Client: The target is a DUF2190 family protein from unclassified Caudoviricetes.

Target sequence: MARVKVSDGKSVKVIADKDYMDGDFAFVSGFHGFVIGDTPSGDPLVINIEQSEFEFKLADVVTGDVIYFADGALTKDSDAEGAVPVLRASTDSDADDIAWGILLPQSV

Starting minibinder: SIYELLKHNTVEELIDQMIRFVNRVLEVYDVSEEDRARLYSILERLEYLKANPSPSSERELISIYYELRNLRYKVVREDRRRRKQQ

Here is the predicted structure of the unmutated complex.
């Protein structure tokens, strides 16, 4: 039997493990992506998990770089403990350390 | 976008969440007198929507959402700058 589709799968609702602001990167309950809506700790947190192009802040990014999440932050350091690939840069970072990147698939 | 939030939350749930967030900002950040007044104004509008549900509540909530987001961004950046100068 075919499975019943319930949504487009572009976002998920999880429980915020801390305060988040709209546009923050989050890795919560096994999902990684960008927060939609300013959300206090303990509240339902909506994360955009779509494999689309997003704006993020990180210095010294070069187009094609793989960006990891480790120790609560985005980093280029693939050797950081527990690092998980989360974005691939589609631009270099600018003078304000702003880059764009494509969100990578959810980890398994 | 607030449309994605409305896929997961009712208008009432978002109002309550936004009220909690405004109070959190007022608690945590060093907010100028001007921006504090703007945050209190937002809080009053949210409390009004909570107490007076109507078909137009969603439109007003969308307006408040973007106003709060812009103000929060300003407040957080200014707080960080003030802390760095100390």
């Amino acid at each position: 039997m075919a499975r019943v589709k319930v949504s487009d799968g572009k976002s998920v609702k999880v429980i915020a493990d801390k305060d988040y602001m709209d546009g923050d990167f989050a890795f919560v309950s096994g999902f990684h992506g960008f927060v939609i809506g300013d959300t206090p700790s303990g509240d339902p947190l909506v994360i955009n998990i779509e494999q689309s192009e997003f704006e993020f802040k990180l210095a010294d990014v070069v187009t094609g770089d793989v960006i990891y999440f480790a120790d609560g932050a985005l980093t280029k350091d693939s050797d950081a403990e527990g690092a998980v690939p989360v974005l691939r840069a589609s631009t270099d970072s600018d003078a304000d350390d702003i880059a764009w990147g494509i969100l990578l698939p959810q980890s398994v | 976008s607030i449309y994605e939030l409305l896929k997961h939350n009712t208008v009432e749930e978002l109002i309550d969440q936004m009220i909690r967030f405004v109070n959190r900002v007022l608690e945590v950040y060093d907010v100028s007198e001007e921006d504090r007044a703007r945050l209190y104004s937002i809080l009053e509008r949210l409390e009004y929507l909570k107490a007076n549900p109507s078909p137009s509540s969603e439109r007003e909530l969308i307006s408040i959402y973007y106003e709060l987001r812009n103000l929060r961004y300003k407040v957080v950046r200014e707080d960080r700058r003030r802390r760095k100068q100390q």

Consultant: The structures are computed, so every effect on binding is a prediction rather than a measurement.

Client: What verdict would you give the binder mutation L5M?

Consultant: Unfavourable; predicted binding goes down. L5, in the binder's first helix, rests against the target's I36, G37 and V46. Methionine is also hydrophobic, but longer and more flexible, so it may fit this patch less snugly. The variant has no reliable pose to confirm that.

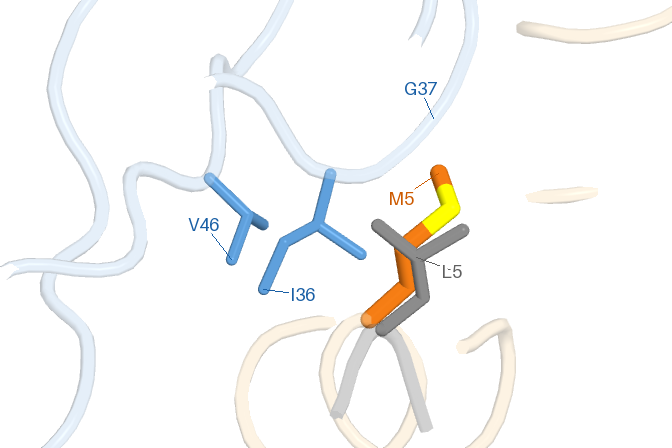
L5M beside target I36, G37 and V46, with the old side chain gray, the new one orange and target residues blue. Each close-up shows one of several predicted models, with close polar atoms joined by dashes; the text counts only contacts that most of the models share.

Client: Is binding better after R20M, or not?

Consultant: It's predicted to be far worse. R20, in the binder's second helix, forms a salt bridge with target D43. Methionine keeps much of the length but loses the charge, a likely cause, although its own contacts are uncertain.

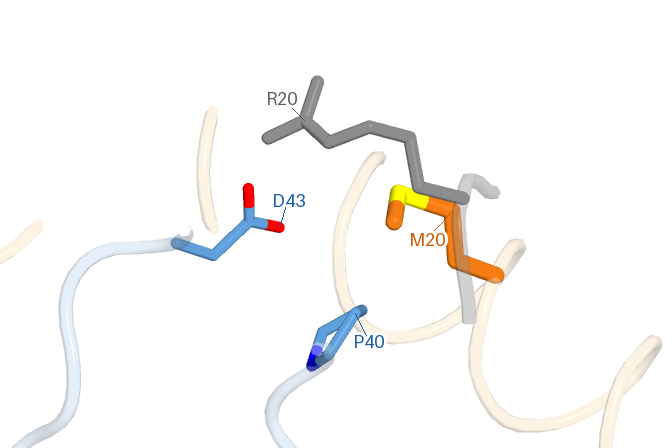
R20M with target P40 and D43.

Client: Tell me whether R20E is favourable or unfavourable for binding.

Consultant: Strongly unfavourable, by prediction. This variant can't be placed on the target with confidence. Glutamate would replace the attraction to target D43 with a like charge, which probably repels it.

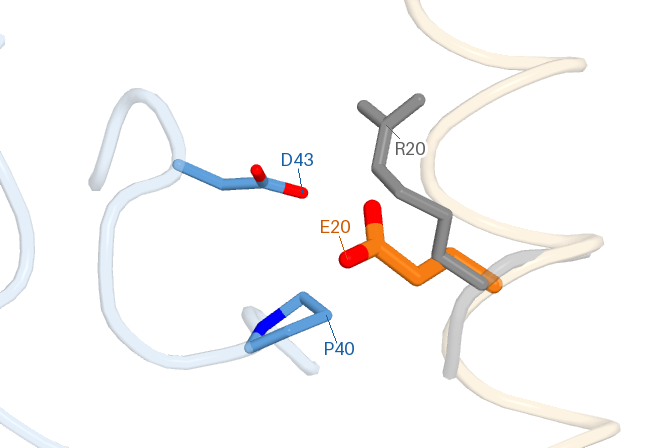
R20E with target P40 and D43.

Client: Does R72Y improve binding to the target?

Consultant: No, it makes modelled binding much worse. R72, in the binder's fourth helix, lies against target M21 and D38 and forms a salt bridge with the latter. No dependable pose emerges for tyrosine, but a neutral ring cannot supply that charge pairing.

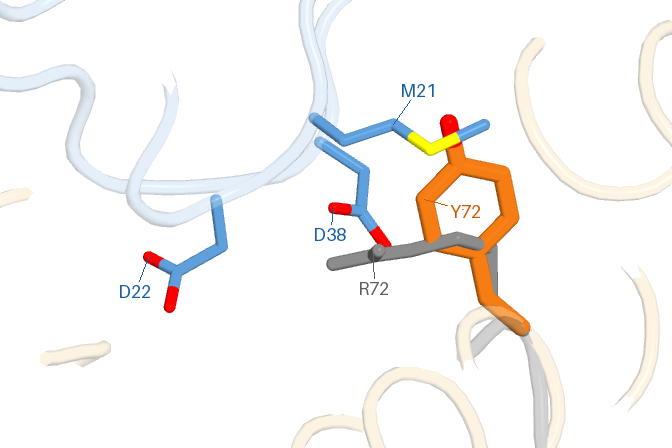
R72Y overlaid on the earlier design's pose, with target M21, D22 and D38.

Client: Would the Q17W variant bind more weakly than the current lead, or more strongly?

Consultant: Much more weakly, the prediction says. Q17, in the binder's second helix, hydrogen-bonds to the backbone of target P44. Tryptophan may lose that bond and be too bulky for the space, though how this variant sits is unresolved.

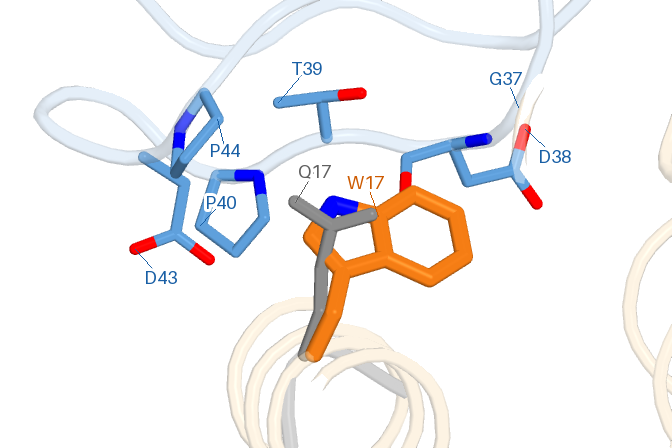
Q17W overlaid on the earlier design's pose, with target G37 to P40, D43 and P44.

Client: Does Y65K improve binding, or is it a liability?

Consultant: Neither; it's predicted to be about neutral. Y65, in the binder's fourth helix, lies on target G37, whereas lysine only grazes target D22. Binder F21 gains contact with target T39, while binder R69 stops packing against D22. These small shifts may cancel out. The starting design remains the current lead.

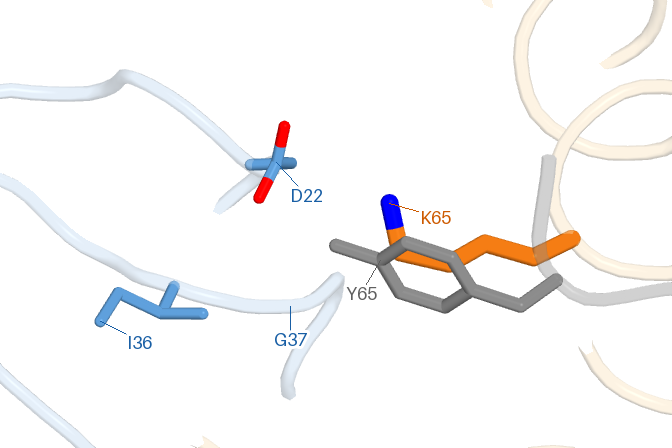
Y65K with target D22, I36 and G37.

Client: What's your verdict on Y73K?

Consultant: Favourable; predicted binding goes up. Neither tyrosine nor lysine at this position in the binder's fourth helix touches the target consistently, so the contacts don't explain the gain. This variant becomes the current lead, and Y73K is carried forward.

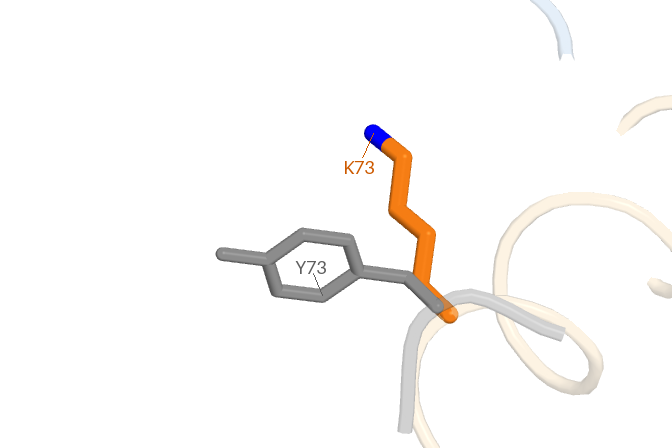
Y73K, with no target residue near enough to be drawn.

Client: Is binding better after R20D, or not?

Consultant: No, it's expected to be far worse. Aspartate removes the positive partner of target D43 and puts a short acidic side chain in its place. The new arrangement is uncertain, but methionine, glutamate and aspartate together suggest that the salt bridge matters.

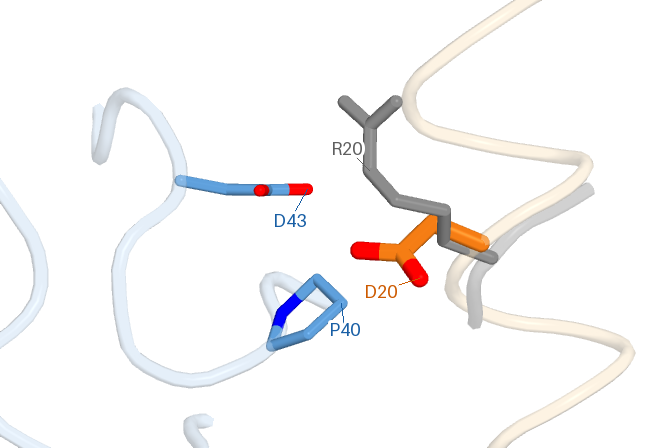
R20D with target P40 and D43.

Client: Is F21Y favourable or unfavourable for binding?

Consultant: Unfavourable, as modelled. In the current lead, F21 of the second helix sits against target D38 and P40. Tyrosine keeps both and adds target T39, and binder H8 gains contact with target S11. However, binder R24 loses its packing against target D19, as does binder Y29 against target M21. The added hydroxyl may shift the interface at those neighbours' expense.

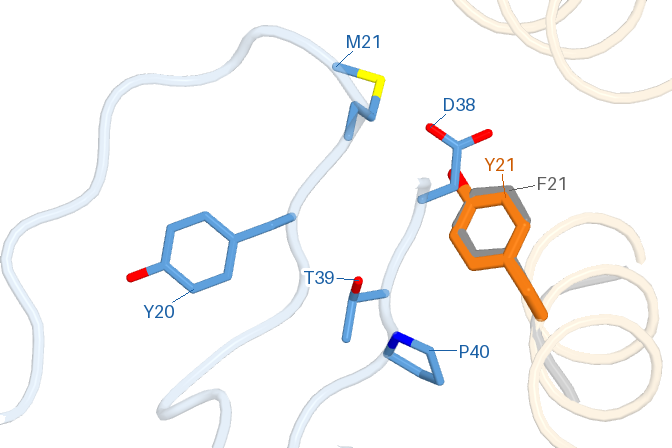
F21Y with target Y20, M21, D38, T39 and P40.

Client: Does R72L improve binding to the target?

Consultant: No, it makes predicted binding much worse. Leucine still touches target M21 and D38, but the salt bridge to D38 is gone, and binder Y29 loses contact with M21. Since the position's own packing partners remain, the missing charge is the likeliest explanation.

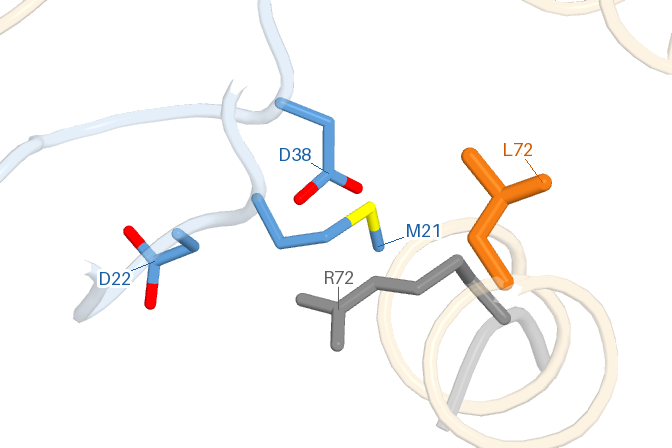
R72L with target M21, D22 and D38.

Client: Would the L5F variant bind more weakly than the current lead, or more strongly?

Consultant: Far more weakly, by prediction. Leucine reaches target I36, G37 and V46, while phenylalanine keeps only V46. A new hydrogen bond from binder N9 to target K13 apparently doesn't compensate. Taken with L5M, this suggests that the patch needs leucine's shape as well as its hydrophobicity.

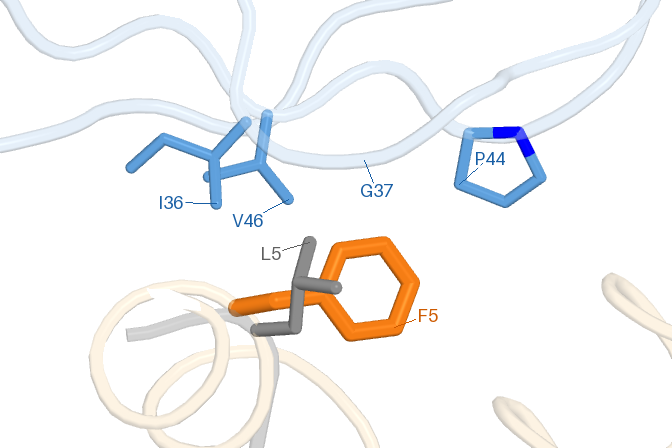
L5F with target I36, G37, P44 and V46.

Client: Does R72M improve binding, or is it a liability?

Consultant: It's a large predicted liability. Methionine can mimic arginine's long hydrocarbon stem but cannot form its salt bridge with target D38. There is no trustworthy pose to inspect, yet the result matches those for tyrosine and leucine, which are also uncharged.

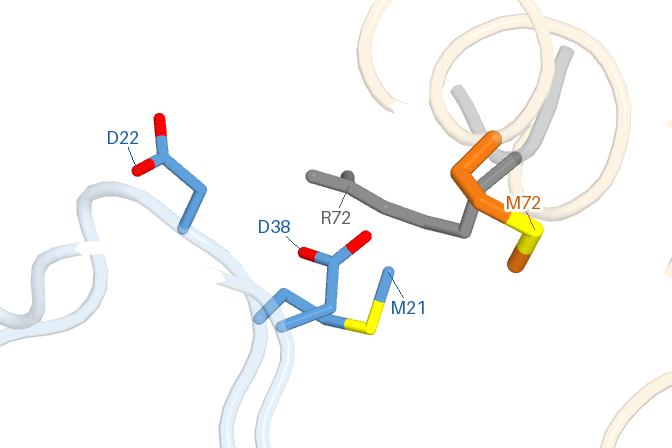
R72M with target M21, D22 and D38.

Client: What verdict would you give Y29V?

Consultant: Unfavourable; computed binding goes down. Y29 reaches from a binder loop to target M21, and aromatic rings pair well with methionine. Valine seems too short for this and makes no lasting contact with the target. Binder R24 also loses its packing against target D19.

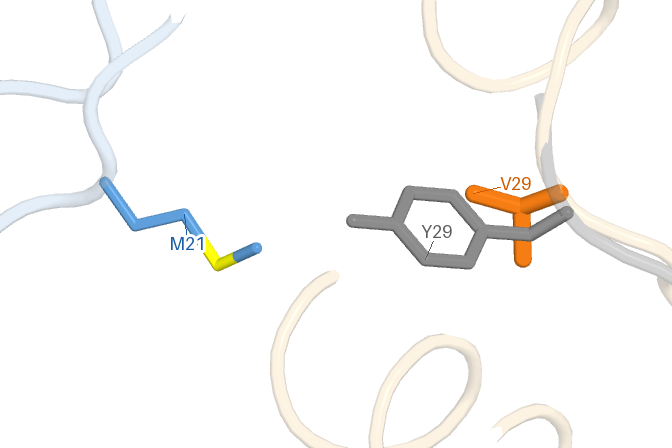
Y29V with target M21.

Client: Is binding better after Q17Y, or not?

Consultant: It's predicted to be far worse. In the current lead, glutamine touches target D43 and hydrogen-bonds to the backbone of target P44. Tyrosine's placement is unclear, but as with tryptophan, a large, rigid ring may crowd this site.

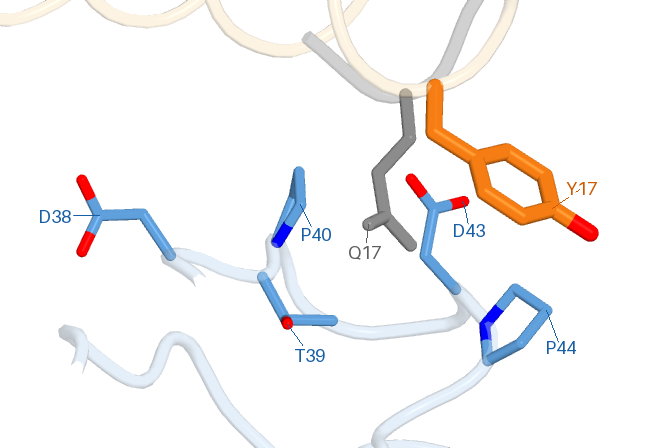
Q17Y with target D38, T39, P40, D43 and P44.

Client: Tell me whether F21L is favourable or unfavourable for binding.

Consultant: Unfavourable, by prediction. Leucine keeps target D38 but loses P40, whose ring is a good partner for an aromatic side chain. Binder H8 and Q17 gain packing against target S11 and P44, respectively, while binder R24 and Y29 lose theirs against target D19 and M21. F21Y shares those last losses, so phenylalanine may help keep these neighbours seated.

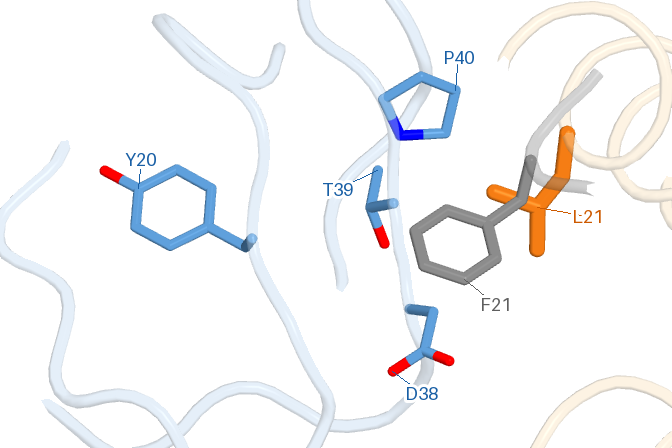
F21L with target Y20, D38, T39 and P40.

Client: Does Q17I improve binding to the target?

Consultant: Yes, predicted binding improves greatly. Isoleucine gives up the hydrogen bond to the backbone of target P44 and nestles against both D43 and P44. A compact hydrophobic side chain probably suits the proline's nonpolar surface, costing less to bury than glutamine and taking less room than tyrosine or tryptophan. Q17I is kept.

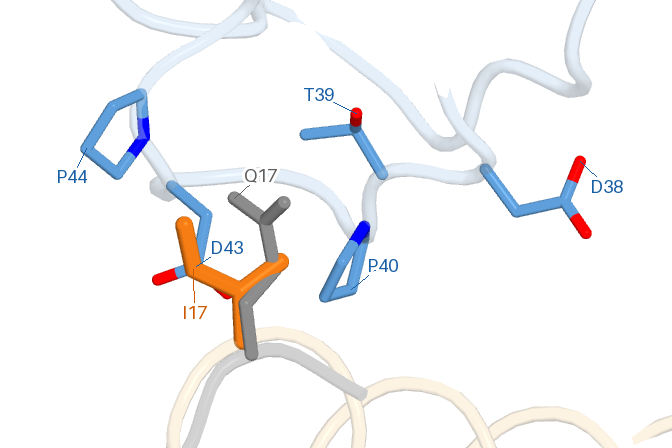
Q17I with target D38, T39, P40, D43 and P44.

Client: Which design is best overall?

Consultant: The Q17I/Y73K variant. It is predicted to bind far better than the starting design, and its interface is modelled with confidence.

Final sequence: SIYELLKHNTVEELIDIMIRFVNRVLEVYDVSEEDRARLYSILERLEYLKANPSPSSERELISIYYELRNLRKKVVREDRRRRKQQ

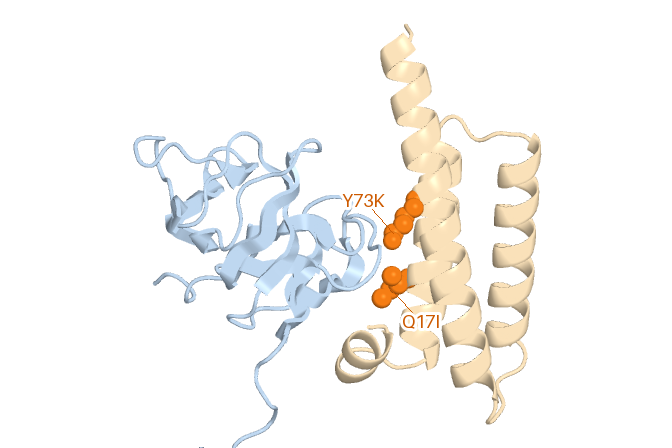
The final complex, with the target pale blue, the binder pale orange and the Q17I/Y73K side chains as orange spheres.

Client: What does this target want from a binder?

Consultant: The predictions favour positive charges facing its acidic residues, together with closely fitted nonpolar side chains. Binder R20 and R72, paired with target D43 and D38, have the clearest support, since every neutral or acidic replacement tried fares far worse. Binder K7, R24 and R69 also form modelled salt bridges, to target D8, D19 and D22, and binder H8 hydrogen-bonds to target S11 and K13, but no variant tests those positions.

For packing, the predictions favour leucine at binder position 5, isoleucine at 17, phenylalanine at 21 and tyrosine at 29. Position 65 tolerates either tyrosine or lysine, and lysine is preferred at 73 for reasons the contacts don't reveal. They argue against removing the charge at 20 or 72, putting aromatic rings at 5 or 17, or shortening 29. Even mild swaps such as L5M and F21Y are expected to weaken binding.